# A minibinder against a Nocardia STAS domain-containing protein

The starting design, an 87-residue minibinder, lay with helices 1 and 4 against a STAS domain-containing protein from Nocardia.

Target: MGQVDFATHDAWETALAQLPAAPDVHLELSELTFIDTHGTLILVEATNQTAKGRRVVLHNPPLTLVRILELFWPSLPSIEVDPA

Starting design: MSERVLEMIQFMVFDLDGGPNEDLYRDFVEVFENYSGEKFKEGIKKVIRKHHPDFSPEEVEERADRQIEIIKIFYKNNGLEFPPPLN

Predicted complex (target, then binder):
């Protein structure tokens, strides 16, 4: 899964539907090289459906994802980006 | 027009083309400067048709709807009113 774009949004959404029901969810994104704004929206909506008090931690996200989150969702406490 | 809006428009270009395109970027900027209300979506569709004449009318409509959805999110989350007013 190297890119999330118009052709792959359904596969992306399906993969995100399998997130565990844990208090903290960790996503390893080192294989993701590109994501568009709608793909980022799909991620955000998936994190909003996690249980209250839950957060999603993103590991090794592409720069495009980080920039889209900062620009379109500047105050989104349910998602944390791990710079390491 | 603010730098945050201009950066958002660059992501509209990336969503459509997968990379930079200065002509597409300038055409989208013109839509934000000159169109409002119901004409805003018409302006977006016109730009998409110009740069992607191979898209069917149905694909143009779908892509415009997706762009407007994400634009509305940007404006809402940045405390701005949509559709953007004429300058």
């Amino acid at each position: 899964m190297g890119q999330v774009d118009f052709a792959t949004h359904d596969a992306w959404e399906t993969a995100l539907a399998q997130l565990p029901a844990a208090p903290d969810v960790h996503l390893e994104l080192s294989e993701l090289t590109f994501i568009d704004t709608h793909g980022t929206l799909i991620l955000v909506e998936a994190t909003n459906q996690t249980a209250k008090g839950r957060r999603v931690v993103l590991h090794n996200p592409p720069l495009t994802l980080v920039r889209i989150l900062e620009l379109f969702w500047p105050s989104l406490p349910s998602i944390e980006v791990d710079p390491a | 027009m603010s730098e945050r809006v201009l950066e958002m428009i660059q992501f509209m270009v990336f969503d459509l083309d997968g990379g930079p395109n200065e002509d597409l970027y300038r055409d989208f900027v013109e839509v934000f400067e000159n169109y409002s209300g119901e004409k805003f979506k018409e302006g977006i569709k016109k730009v998409i048709r110009k740069h992607h004449p191979d898209f069917s009318p149905e694909e143009v409509e779908e892509r415009a709807d997706r762009q407007i959805e994400i634009i509305k999110i940007f404006y809402k989350n940045n405390g701005l009113e949509f559709p953007p007013p004429l300058n």

Binder M8, F11, I70, I73 and F74 covered a hydrophobic patch formed by target L41, I68, L71, F72 and W73. Binder D15, R66, N77 and N78 supplied hydrogen bonds, while E62 and R63 rested against target F6.

All structures and outcomes here were computed, not measured. Each design was built on and compared with the best so far, called the parent.

## E62->A/N77->S

In helix 4, E62 touched target F6, and N77 hydrogen-bonded to the backbone of target F72. This design was predicted to bind more weakly. S77 kept the bond, but A62 made no steady contact and binder N78 lost its own bond. Shorter side chains may have loosened the interface's edges.

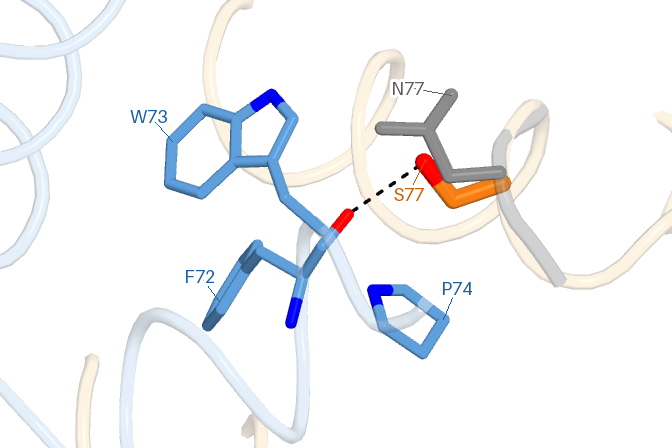
N77->S near target F72, W73 and P74, with the old side chain gray, the new one orange and target residues blue. The close-ups each come from a single predicted structure, whose polar contacts are dashed; a bond that most other predictions lack is treated as absent in the text.

## E62->M/I73->M

E62 lay against target F6, and I73, also in helix 4, against target L41 and W73. Weaker binding was predicted. Both methionines kept those partners, but binder F11, E69 and I70 lost contacts, perhaps because the flexible replacements disturbed nearby packing.

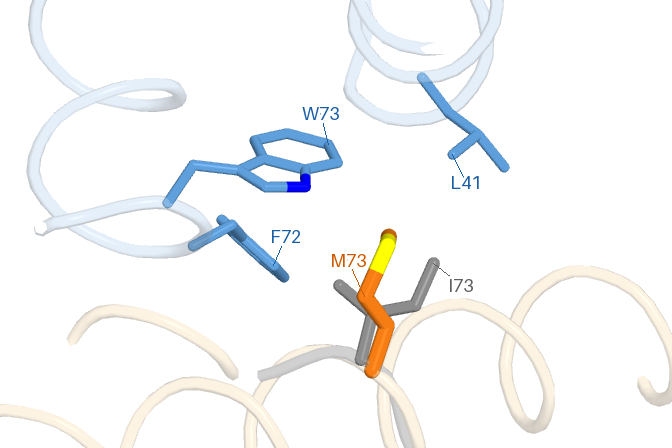
I73->M beside target L41, F72 and W73.

## M8->Y/R66->K

M8 in helix 1 touched target F72, while R66 in helix 4 hydrogen-bonded to target H9 and H38. The pair was predicted to bind more weakly. Y8 additionally reached target L71, and K66 met target F6 and H38 without hydrogen bonds. Binder F11 lost target F72, possibly crowded by the tyrosine, though either change could be responsible.

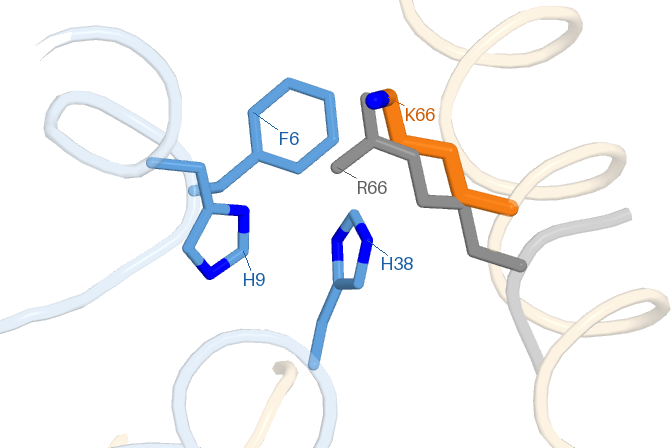
R66->K among target F6, H9 and H38.

## I73->V

I73 spanned target L41 and W73. With valine, predicted binding was about the same, and the parent stayed. V73 touched only W73, suggesting that the reach to L41 was dispensable.

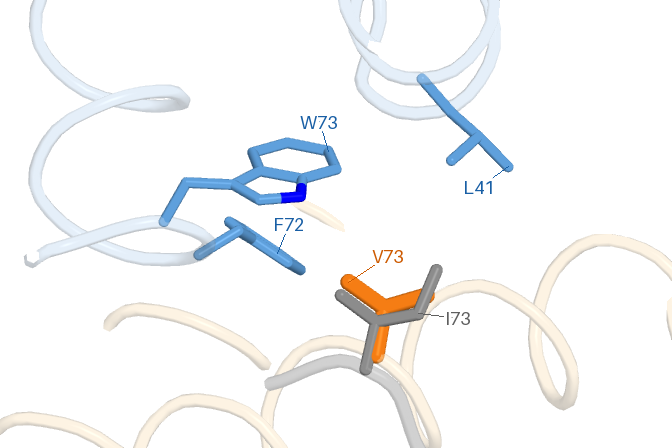
I73->V near target L41, F72 and W73.

## R66->Q

R66 leaned on target H38 and hydrogen-bonded to it and to H9. The design was predicted to bind more tightly and became the parent. Q66 gave up those bonds and lay against target F6 and H38, while binder R4 gained a bond to the backbone of target L71. A neutral amide may suit these aromatic rings better than a charged group.

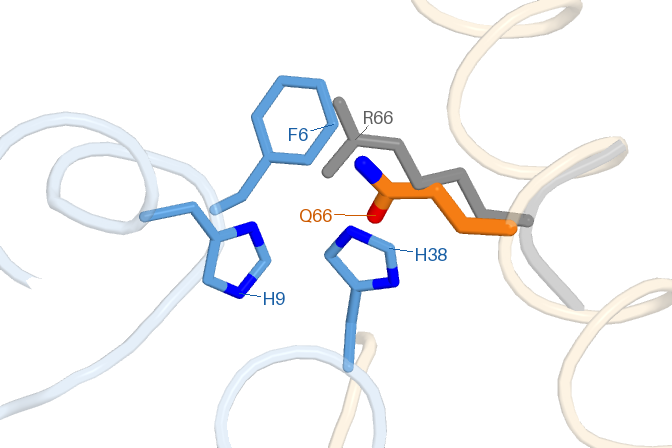
R66->Q with target F6, H9 and H38.

## E69->M

E69 in helix 4 touched target L41. Methionine was predicted to bind more weakly, so the parent remained the R66->Q design. M69 still met L41, while binder D15 lost target D36 and binder I70 lost target W73. Extra hydrophobicity brought no new partner, and the contacts offer no clear explanation.

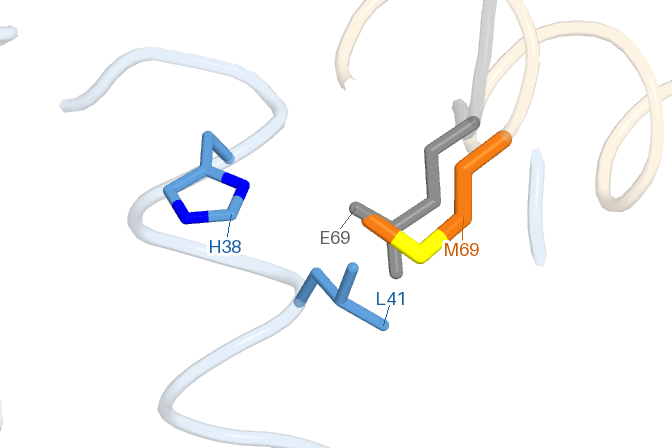
E69->M next to target H38 and L41.

## F11->Y/E62->K

F11 in helix 1 nestled among target T37, R67, I68, L71 and F72, and E62 touched target F6. The prediction was for weaker binding. K62 kept F6, but Y11 lost F72. A hydroxyl may fit poorly in this largely nonpolar pocket, although the charge reversal could also have contributed.

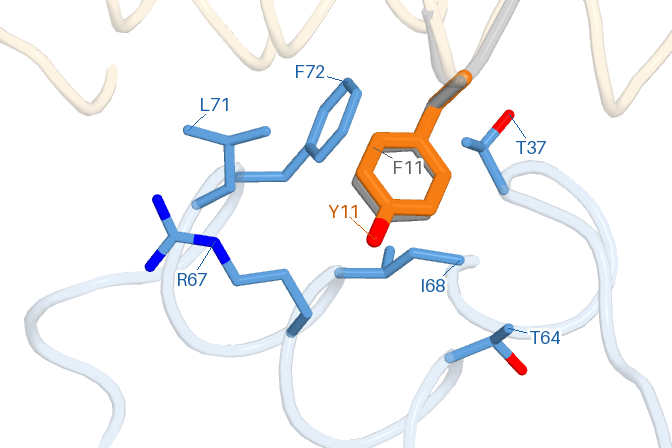
F11->Y amid target T37, R67, I68, L71 and F72.

## R4->H/R63->K

R4 in helix 1 touched target L71 and hydrogen-bonded to its backbone, while R63 rested on target F6. This design was predicted to bind far more weakly. H4 stayed against L71 without the bond, and both K63 and binder E59 lacked steady contact with F6. Losing hold at both sites probably added up.

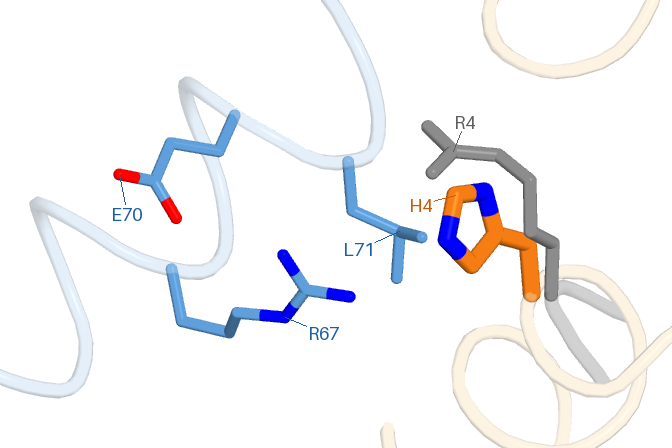
R4->H by target R67, E70 and L71.

## F14->M/Q66->E

F14 in helix 1 only grazed target F34, and Q66 contacted target F6 and H38. Predicted binding weakened. M14 settled against F34, but E66 left H38 and scarcely reached F6. That fits a preference for neutrality at position 66, without isolating it.

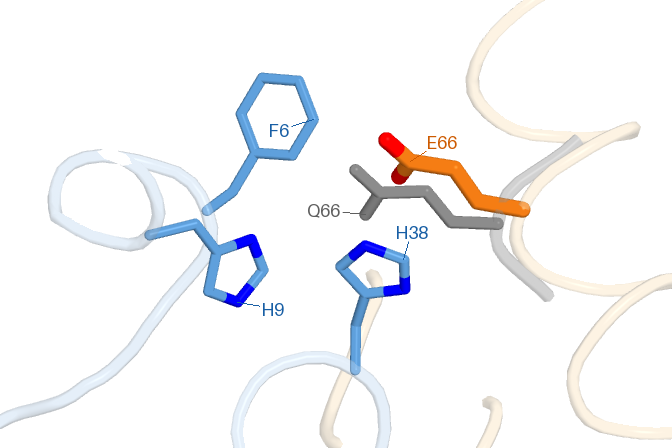
Q66->E near target F6, H9 and H38.

## F14->L/N77->Y

F14 brushed target F34, while N77 bonded to the backbone of target F72. Far weaker binding was predicted. L14 contacted F34, and Y77 traded the hydrogen bond for contact with target W73, which binder I70 lost. The bulky ring may have been a poor substitute for a short polar group.

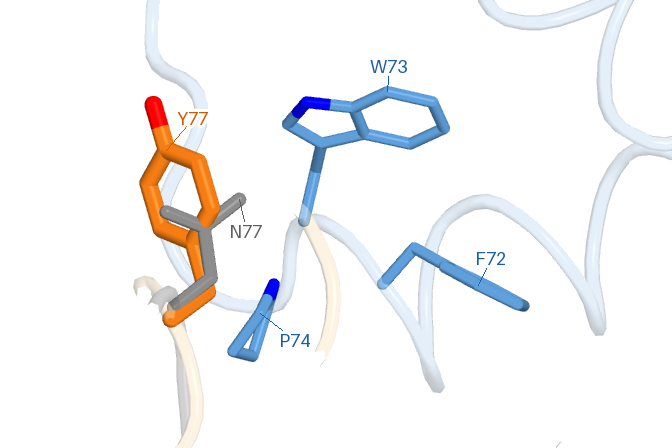
N77->Y beside target F72, W73 and P74.

## F74->S

F74 in helix 4 covered target L71 and F72. This single change was predicted to make the design bind far more weakly. S74 kept only F72, and binder R4, D15 and I70 also lost interactions. Removing the ring probably left a gap in the hydrophobic center.

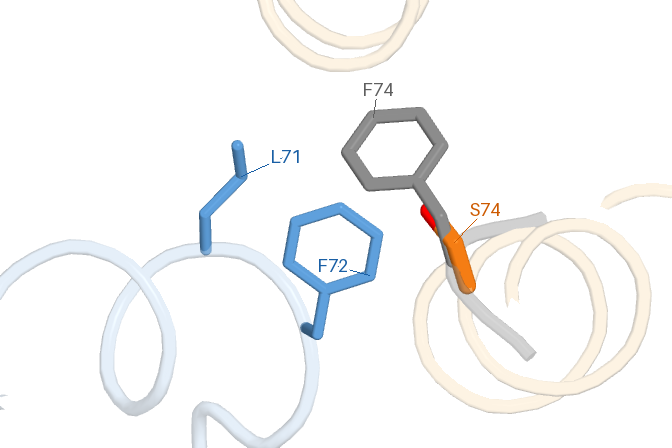
F74->S opposite target L71 and F72.

## D15->E

D15 in helix 1 hydrogen-bonded to the side chain and backbone of target T37, close to the like-charged target D36. Glutamate was predicted to bind more weakly. E15 touched target D36 and H38 but lost the T37 bonds. An extra methylene apparently spoiled their geometry while leaving the repulsion.

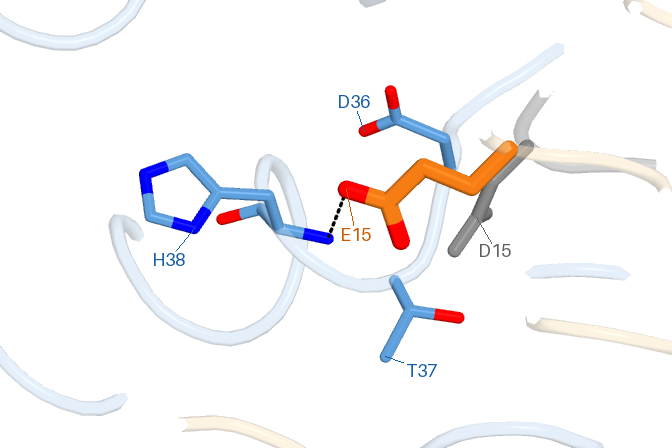
D15->E with target D36, T37 and H38.

## F14->L/R63->M

F14 skimmed target F34, and R63 lay on target F6. Together, the changes were predicted to bind more tightly, and both joined Q66 in the new parent. L14 still only skimmed F34, while M63 kept F6 and binder loop residue F55 joined it there. A more hydrophobic setting for F6 is a plausible reason, but neither change was tried alone.

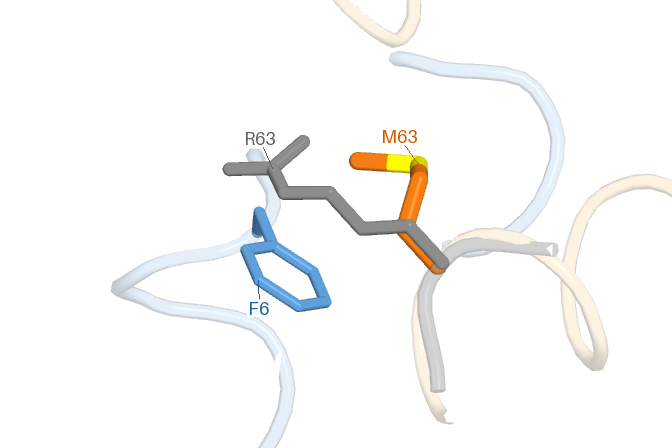
R63->M against target F6.

## E69->Q/I70->V

E69 touched target L41 near the like-charged target E45, and I70 in helix 4 met target T37, F72 and W73. Predicted binding was essentially unchanged, so neither change was kept. Q69 removed the charge pairing, and V70 exchanged W73 for L41. Both may be tolerated, or their effects may have canceled.

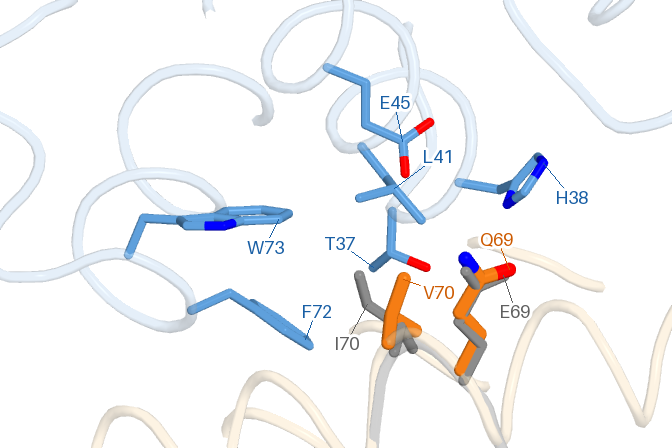
E69->Q/I70->V near target T37, L41, E45, F72 and W73.

## F11->L/L86->F

F11 contacted target R67, I68, L71 and F72, whereas L86, in a binder loop, had no steady partner. The design was predicted to bind more weakly. L11 kept the same neighbors, F86 found none, and binder R4 lost target L71. Leucine may fill the pocket less completely, though an indirect effect of F86 remains possible.

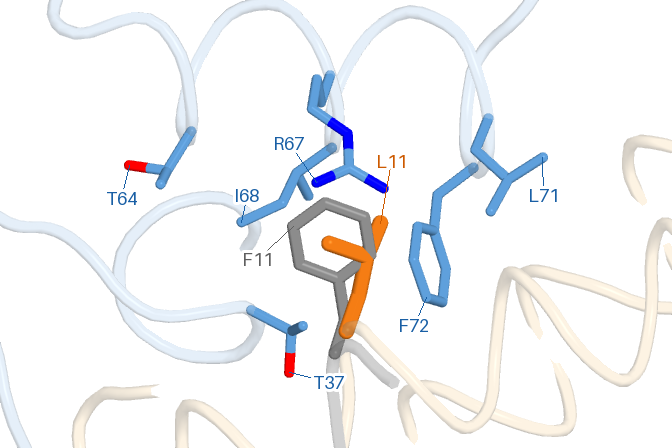
F11->L among target R67, I68, L71 and F72.

## I70->Y

I70 sat against target T37, F72 and W73. With tyrosine, the design was predicted to bind far more weakly. Y70 kept T37 and hydrogen-bonded to target H38, but abandoned F72 and W73. The ring was probably too large for the space, and its new bond did not compensate.

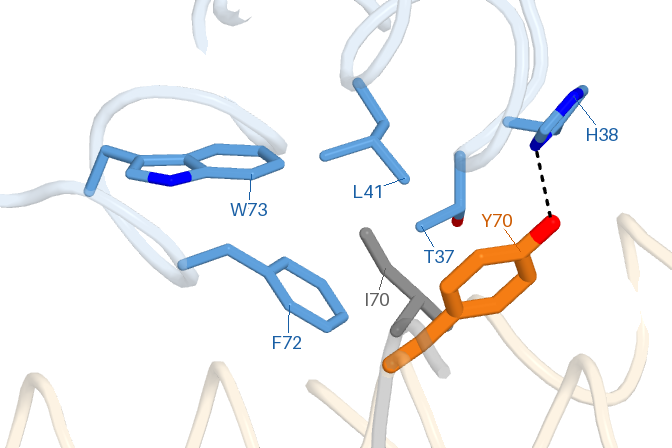
I70->Y with target T37, H38, F72 and W73.

## M63->T/F74->I

M63 contacted target F6, and F74 covered target L71 and F72. The prediction was for far weaker binding. The binder could not be placed reliably, so no new contacts can be described. Losing the ring at position 74 is a likely contributor, given the serine result, but T63 may share the blame.

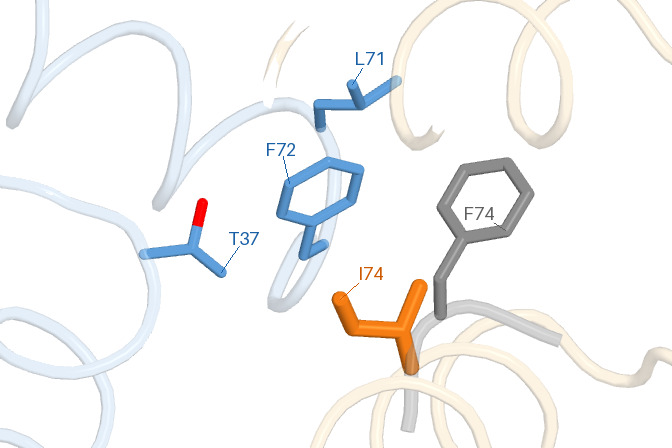
F74->I near target T37, L71 and F72.

## What this target wants from a binder

The best design carried F14->L/R63->M/R66->Q. It was predicted to bind more tightly than the start, with a confidently modelled interface.

Final design: MSERVLEMIQFMVLDLDGGPNEDLYRDFVEVFENYSGEKFKEGIKKVIRKHHPDFSPEEVEEMADQQIEIIKIFYKNNGLEFPPPLN

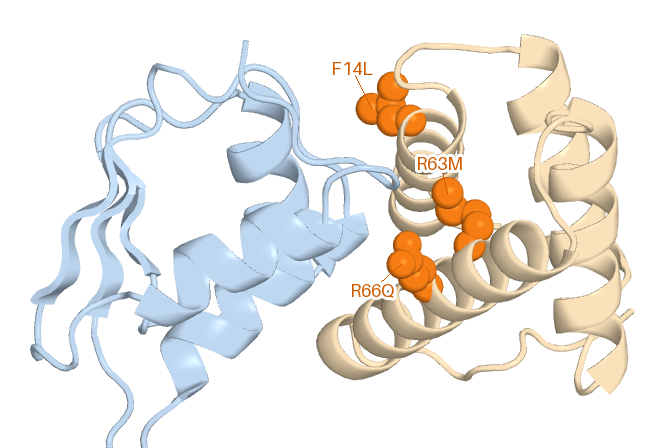
The final complex, with the target pale blue, the binder pale orange and side chains that differ from the start as orange spheres.

The predictions favored a closely fitted hydrophobic center over target L71, F72 and W73. On the binder, that meant phenylalanine at 74, probably phenylalanine at 11, and compact, branched side chains at 70 and 73.

Around that center, they favored keeping aspartate at binder position 15 for its bonds to target T37. Binder N77 and N78 bonded to the target backbone, and R4 and E7 flanked target L71, although none was changed alone. Near target F6 and H38, they favored neutral glutamine at 66 and, less certainly, methionine at 63 paired with leucine at 14.

The clearest changes to avoid were a small polar residue at binder position 74, tyrosine at 70, a longer acid at 15 and methionine at 69. Tyrosine at 77 and the R4->H/R63->K pair also looked unfavorable. A new hydrogen bond was no guarantee of tighter predicted binding, especially when it came at the cost of central packing.